The target is a DUF4920 domain-containing protein.

Target sequence: MKKVFLSLLVAGFTLIANAQPPAGDAKPGEWYGEKITTDGAVAINDAVAKLSDGKEKVDGKIKAKITDVCPKKGCWLKLELANGETAMVKMKDYGFFLPVAAIGKTVVIDGEMKMKTTSVAELKHYAEDAKKSKEEIAKITEPKKEIRVEAKGIVIVE

Starting nanobody, numbered sequentially along the chain: QVQLVESGGGLVQAGGSLRLSCAASGSTISIYSIGWYRQAPGKQRDFLAVIYSSGVTKYADSVKGRFTISRDNAKNTAYLQMNSLKVEDTAVYYCAARGYGSTTLDYWGQGTQVTVSS

Predicted structure:
Amino acid sequence: MKKVFLSLLVAGFTLIANAQPPAGDAKPGEWYGEKITTDGAVAINDAVAKLSDGKEKVDGKIKAKITDVCPKKGCWLKLELANGETAMVKMKDYGFFLPVAAIGKTVVIDGEMKMKTTSVAELKHYAEDAKKSKEEIAKITEPKKEIRVEAKGIVIVE
Amino acid sequence: QVQLVESGGGLVQAGGSLRLSCAASGSTISIYSIGWYRQAPGKQRDFLAVIYSSGVTKYADSVKGRFTISRDNAKNTAYLQMNSLKVEDTAVYYCAARGYGSTTLDYWGQGTQVTVSS
Repeated sequence: MKKVFLSLLVAGFTLIANAQPPAGDAKPGEWYGEKITTDGAVAINDAVAKLSDGKEKVDGKIKAKITDVCPKKGCWLKLELANGETAMVKMKDYGFFLPVAAIGKTVVIDGEMKMKTTSVAELKHYAEDAKKSKEEIAKITEPKKEIRVEAKGIVIVE
Repeated sequence: QVQLVESGGGLVQAGGSLRLSCAASGSTISIYSIGWYRQAPGKQRDFLAVIYSSGVTKYADSVKGRFTISRDNAKNTAYLQMNSLKVEDTAVYYCAARGYGSTTLDYWGQGTQVTVSS
């Protein structure tokens, strides 16, 4: 009887609540996923330069500023790049999440970074699906590049 | 879909100020990062400033301290306050909206001319 009532109260709570980002202040030293050290981390724009030179991927530790955290679950991040660009971070196997308080913080991420390229043909196809005019579609002349990171672990450093 | 219209450009003397507006329609800008860029004749388009959906901002070194980006989500508008203008700031100014992921299209305005006279 008591266990059934407690279970119903807890179950009612979990049935009502949508998944939320973890609570917390994202203080320096807090980590998520695999616990990692910060030694050997490189600035993200230096790692991006290696991809631009034709490397398929860059493995290792990257230092970067978080611009956005998924407000639903904290399951993805955006990292600041040059010129107003961002990199998208996904957590490996959805194994961990970050609090919204991590927005604006500098982190070290251990993971794998790759360039994803969407071709002109694919972009035109998306524009057609979105019912853009012929004039708008004709302006699509360059591929879109996105930097993607699959993170094993993340530590707040500032 | 987002449509962007820049306004507030014009002729201004060096040392003066202008405030550019980027009015959006078709969708709320609250889910986009909004950037300002400029292009002088014969040159490539230069990045100036961005405000991310989170409110975090970034500025190019050439305008840091003189330009301020902001957004008003209720008015669906982003702004670029330009102070201490120099002749070198003469260009067509563009705003752009960028959404999530590699499959999201970028949206650009048509541009507004800013001319700074000595």

All structures and binding changes described here come from computational predictions of the interface, and none has been measured.

The first variant changes the binder's Val56 to Gln in CDR2 and is predicted to improve binding greatly. Valine only grazes the target's Lys65, Thr67, Ile103 and Gly104, whereas glutamine settles against Ile103. The longer side chain probably bridges a gap that valine leaves open. This variant becomes the parent sequence.

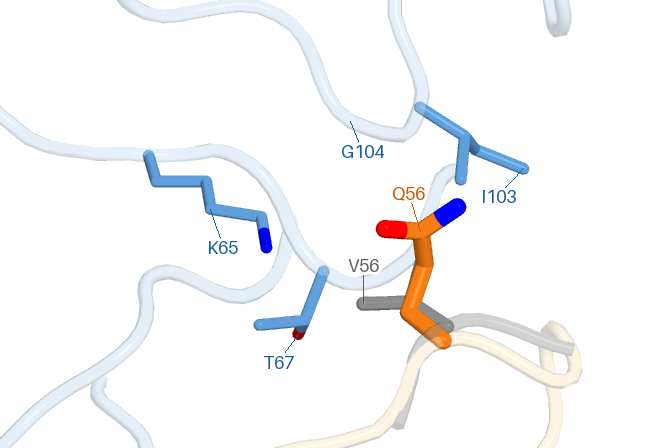
Val56 to Gln near target Lys65, Thr67, Ile103 and Gly104, with the old side chain gray, the new one orange and target residues blue. Here and below, any dashes link polar atoms that lie close in one sampled model; a bond that most other predictions lack is treated as absent in the text.

Changing Tyr52 to His and Lys58 to Tyr, both in CDR2, ranks far lower. In the parent sequence, Tyr52 lies against the target's Thr67, Glu80 and Thr86 and hydrogen bonds to Glu80. Lys58 forms a salt bridge with that same glutamate and a hydrogen bond to the Leu81 backbone. The variant has no reliable pose, perhaps because both partners of Glu80 change at once.

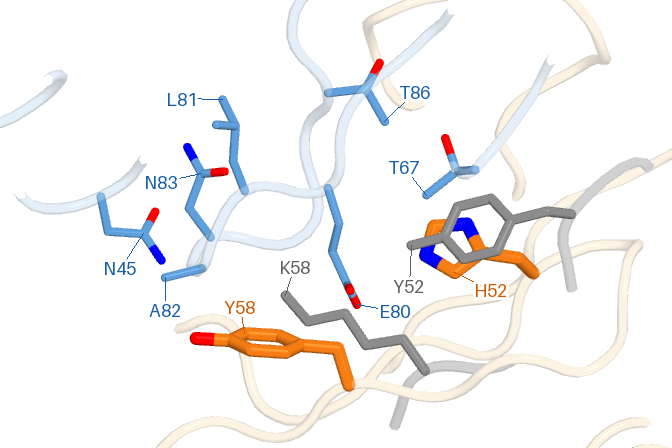
Tyr52 to His and Lys58 to Tyr, with target Thr67, Glu80, Leu81 and Thr86.

Val50 to Ile and Lys58 to Arg in CDR2, with Gly101 to Ala in CDR3, are predicted to impair binding severely. Val50 rests on the target's Gly84, while Gly101 skirts Lys78, Met88, Lys144 and Glu146. Arginine preserves the charge facing Glu80, but every edit adds bulk. Crowding is possible, although the pose is too uncertain to show it or single out an edit.

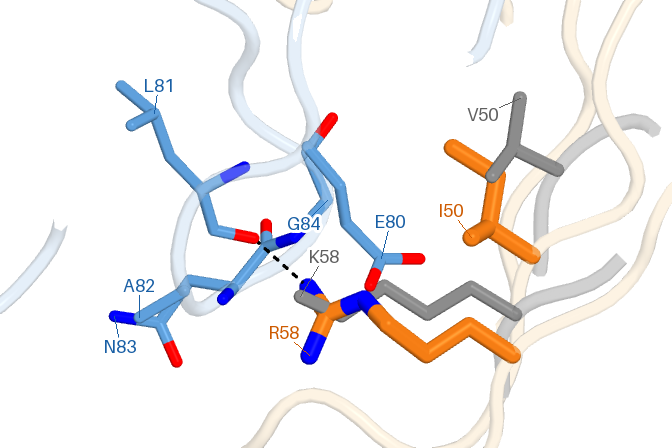
Val50 to Ile and Lys58 to Arg beside the target stretch from Glu80 to Gly84.

A variant with Tyr52 to Asp and Ser54 to Gln also ranks far below the parent sequence. Ser54, in CDR2, normally hydrogen bonds to the target's Thr67 backbone, uses its own backbone to bond with Asp68, and touches Ile103. No dependable pose emerges. Aspartate gives up the aromatic ring and would put negative charge near Glu80, while glutamine may be too long for the serine's site.

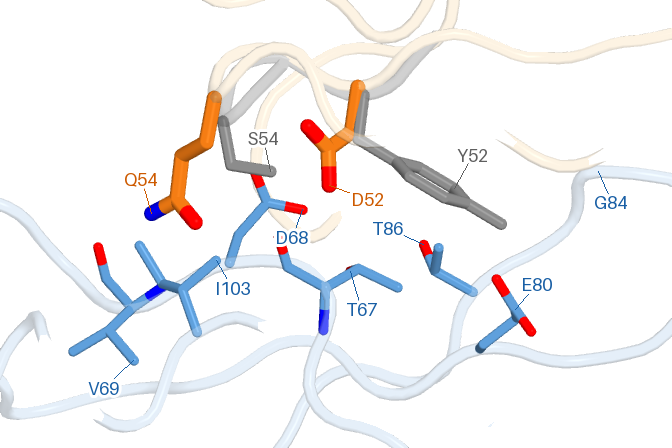
Tyr52 to Asp and Ser54 to Gln laid onto the parent sequence's pose, with target Thr67, Asp68, Glu80 and Ile103.

With Ser54 to Pro and Asp106 to Ser, predicted binding falls sharply. Proline has neither a hydroxyl nor a backbone NH to offer the target's Thr67 and Asp68. In CDR3, serine cannot reproduce the salt bridge from Asp106 to the target's Lys144. Either loss could matter, and the model cannot place this variant with confidence.

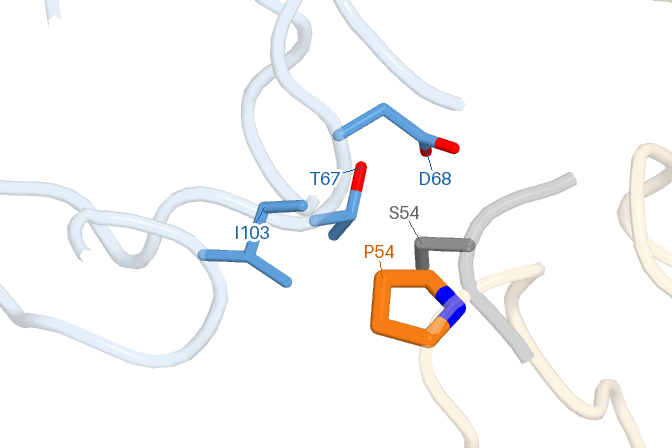
Ser54 to Pro, with target Thr67, Asp68 and Ile103.

Combining Tyr52 to Leu, Lys58 to Tyr and, in CDR3, Ser102 to Thr gives a much lower rank. Leucine cannot hydrogen bond to the target's Glu80, and tyrosine removes the positive charge beside it. Ser102 has only glancing contacts around the target's Glu146 and Arg148, so the CDR2 edits are likelier causes, but the pose is again unresolved.

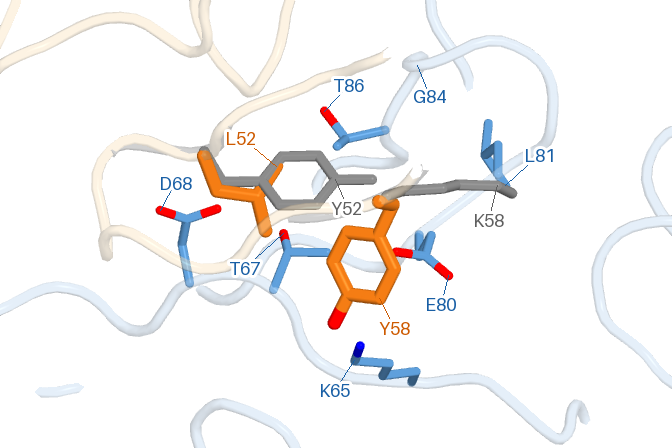
Tyr52 to Leu and Lys58 to Tyr laid onto the parent sequence's pose, with target Thr67, Glu80, Leu81 and Thr86.

Lys58 to Tyr alone is predicted to impair binding strongly. The ring lies against the target's Glu80, Asn83 and Gly84, but the salt bridge and the Leu81 bond disappear. The binder shifts, losing the hydrogen bonds from its Tyr52 to Glu80 and its Thr104 to Lys144. New CDR3 contacts with the target's Pro71 and Lys78 apparently do not compensate in this background.

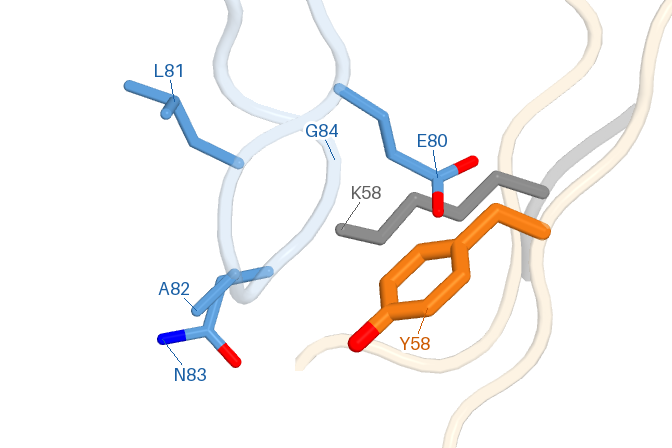
Lys58 to Tyr beside the target stretch from Glu80 to Gly84.

Another single edit, Leu105 to Phe in CDR3, ranks much lower. Leucine nestles against the target's Leu123 and Ala127, whereas phenylalanine, in a shifted pose, only brushes Gly84. The binder gains contacts with the target's Lys78, Gly84 and Thr86, yet Gln56 leaves Ile103 and Thr104 loses its bond to Lys144. The cost may lie in this wider rearrangement.

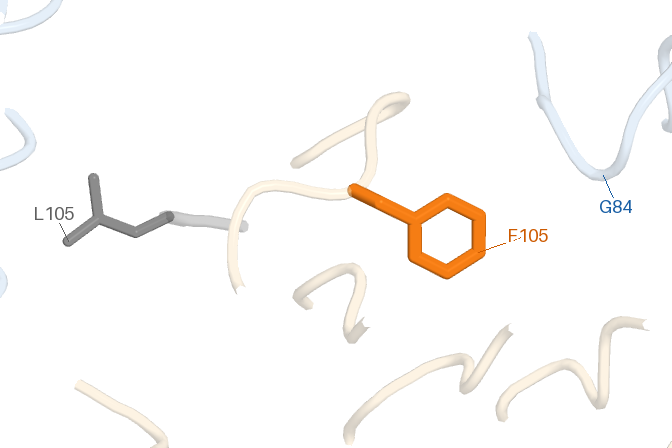
Leu105 to Phe near target Gly84, with the old binder laid onto the new pose.

Together, Gln56 to Tyr, Lys58 to Leu and Ser102 to Trp are predicted to impair binding. Tyr56 trades the target's Ile103 for packing on Lys65 and Thr67 and hydrogen bonds to Lys65 and Glu80, while Trp102 reaches Met88 and Lys90. Leu58 still touches Glu80 but cannot pair with its charge, and the bonds from binder Tyr52 to Glu80 and Ser54 to Asp68 vanish. The added aromatic contacts seem not to repay these losses.

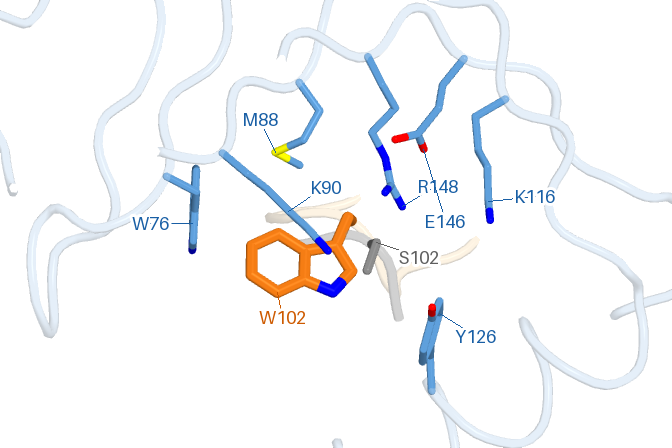
Ser102 to Trp, with target residues including Met88, Lys90, Glu146 and Arg148.

The variant carrying Ser53 to Ile, Gly101 to Asp and Leu105 to Phe ranks higher. In CDR2, Ile53 gives up serine's hydrogen bond to the target's Asp68. Asp101 and Phe105 make only faint contact with the target's Lys78 and Gly84, respectively. The binder's Arg98 now bonds to the Gly84 backbone and leans on Thr86, though it also approaches the like-charged Lys78, and Thr104 loses its bond to Lys144. Asp101 might ease the repulsion, but the contacts do not clearly explain the gain. All three edits enter the parent sequence, including the phenylalanine that fared poorly alone.

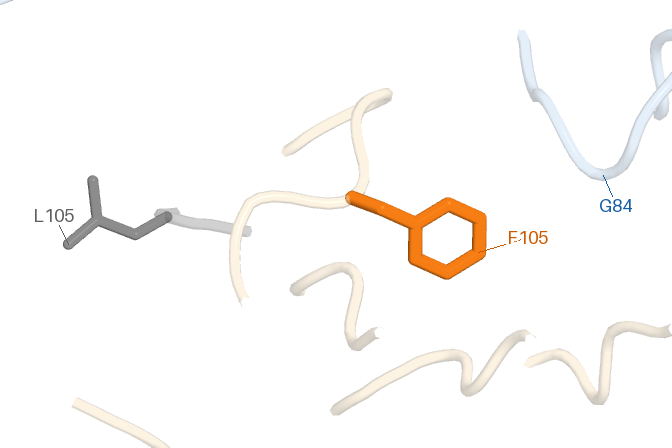
Leu105 to Phe near target Gly84, shown with the earlier binder superimposed on the new pose.

Ile53 to Val with Gly99 to Tyr leaves predicted binding essentially unchanged. Either side chain at binder position 53 stays at the fringe of Asp68. In CDR3, Tyr99 loses glycine's backbone hydrogen bond to the target's Lys78, and Ser54 releases Thr67, Asp68 and Ile103. Gains by binder Gln56 at Lys65, Lys58 at Ala82 and Asp101 at Trp76 may balance this. The parent sequence stays.

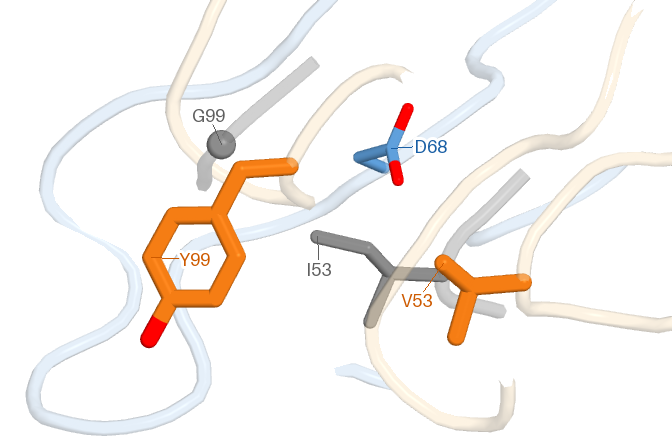
Ile53 to Val and Gly99 to Tyr, with target Asp68.

Pairing Arg98 to Lys with Gly99 to Val in CDR3 lowers the rank. Lysine hydrogen bonds to the target's Thr86 but lacks arginine's bond to the Gly84 backbone, and valine loses the backbone bond to Lys78. The binder's Thr103 gains a backbone bond with Thr86 while losing Met88 and Glu146. Those losses may outweigh the gains, which include new hydrogen bonds to the target's Asp68 and Lys144.

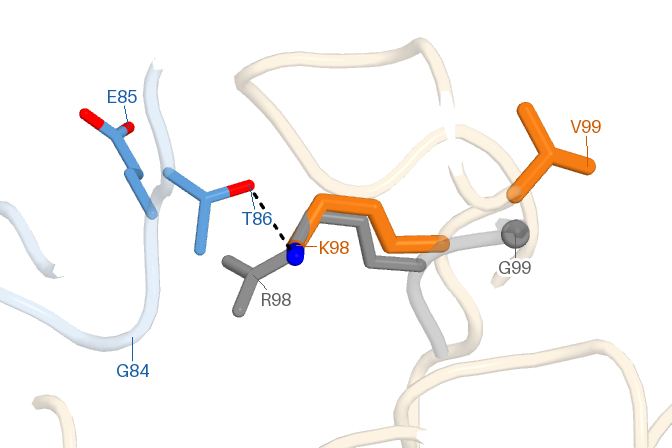
Arg98 to Lys and Gly99 to Val, with target Gly84, Glu85 and Thr86.

Tyr52 to Met and Tyr100 to Phe, made together, are predicted to impair binding. In CDR3, Phe100 keeps its backbone bond to the target's Lys78 and packs against Asp68, Pro71 and Trp76. Met52 retains only Thr67, giving up Glu80 and Thr86. The pose shifts, bringing binder Thr103 into backbone bonding with Thr86 and pulling Ser54 from its partners. Losing Tyr52's ring and hydroxyl is a plausible cause, though it is not isolated.

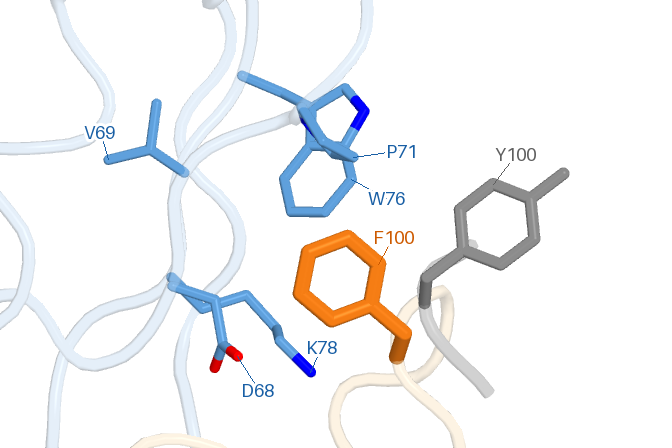
Tyr100 to Phe, with target Asp68, Val69, Pro71, Trp76 and Lys78.

Lys58 to Tyr combined with Gly99 to Val is predicted to improve binding. Tyr58 exchanges the salt bridge for packing on the target's Glu80 and Ala82, and this time binder Tyr52 keeps its hydrogen bond to Glu80. Val99 only skims Lys78 and Ser54 loses its contacts, but binder Thr103 pairs backbone to backbone with Thr86. Both edits appeared in lower-ranking variants, so their value seems to depend on the surrounding sequence. Both join the parent sequence.

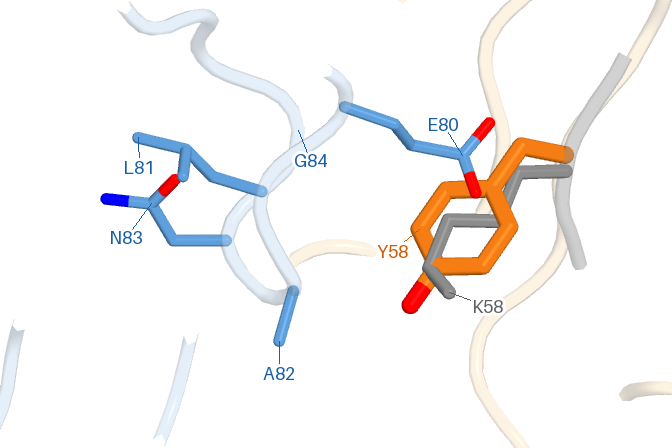
Lys58 to Tyr, with target Glu80, Leu81, Ala82, Asn83 and Gly84.

For Ile53 to Ala with Ser102 to Asn, the rank drops steeply. Ala53 remains marginal to the target's Asp68, and Asn102 preserves serine's backbone bond to Lys78. Binder Ser54 regains its bonds to Thr67 and Asp68, and Tyr52 touches Thr86, but Thr103 loses its backbone pairing with Thr86. That loss may contribute, although the contacts hardly explain so large a fall.

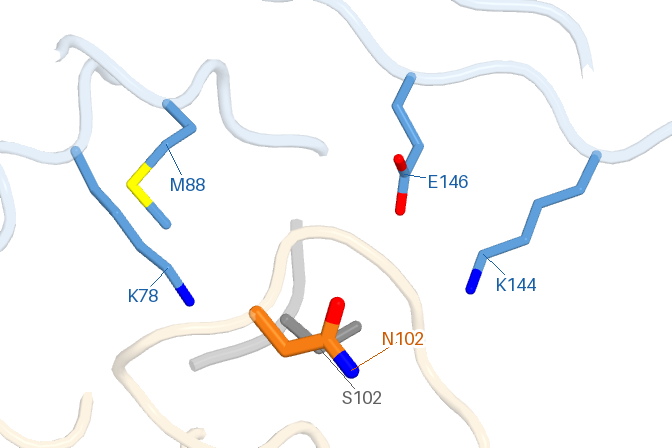
Ser102 to Asn, with target Lys78, Met88, Lys144 and Glu146.

The best design carries Ser53 to Ile, Val56 to Gln, Lys58 to Tyr, Gly99 to Val, Gly101 to Asp and Leu105 to Phe. It ranks far above the starting nanobody, with a confidently predicted interface.

Its sequence is: QVQLVESGGGLVQAGGSLRLSCAASGSTISIYSIGWYRQAPGKQRDFLAVIYISGQTYYADSVKGRFTISRDNAKNTAYLQMNSLKVEDTAVYYCAARVYDSTTFDYWGQGTQVTVSS

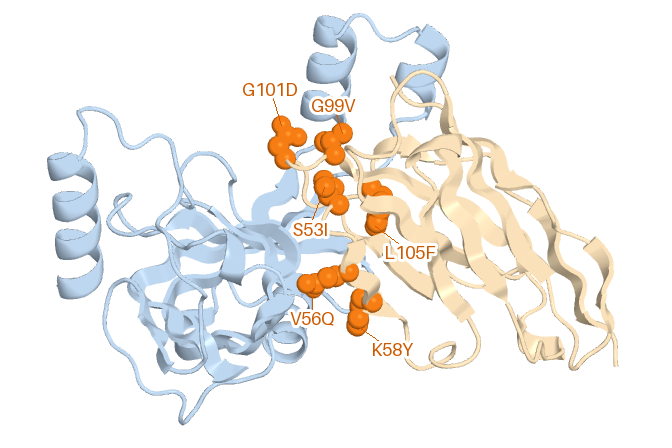
The whole final complex, with the target pale blue, the binder pale orange and side chains that differ from the start as orange spheres.

The predictions favor a binder that covers the target's strands around Lys78, Glu80 and Thr86. In CDR2, they favor Tyr52, whose ring packs on Thr67 and whose hydroxyl bonds to Glu80, and glutamine over valine at position 56. Position 58 suits lysine in the earlier background, and tyrosine once the later edits are present. Framework Tyr37 and Phe47 meet the target's turn at Asn83 and Gly84.

In CDR3, the preferred arrangement has Arg98 bonding to the Gly84 backbone, aromatic Tyr100 on Trp76, and the backbones of Tyr100 and Ser102 bonding to Lys78. Small, polar Thr103 engages Thr86, Met88 and Glu146, while Thr104 and acidic Asp106 meet Lys144.

The predictions argue against replacing Tyr52, since every variant that does so ranks lower, although always alongside other edits. They also discourage adding bulk at the expense of the hydrogen bond to Glu80, and assuming that Tyr58 or Phe105 will help without the edits that accompany them.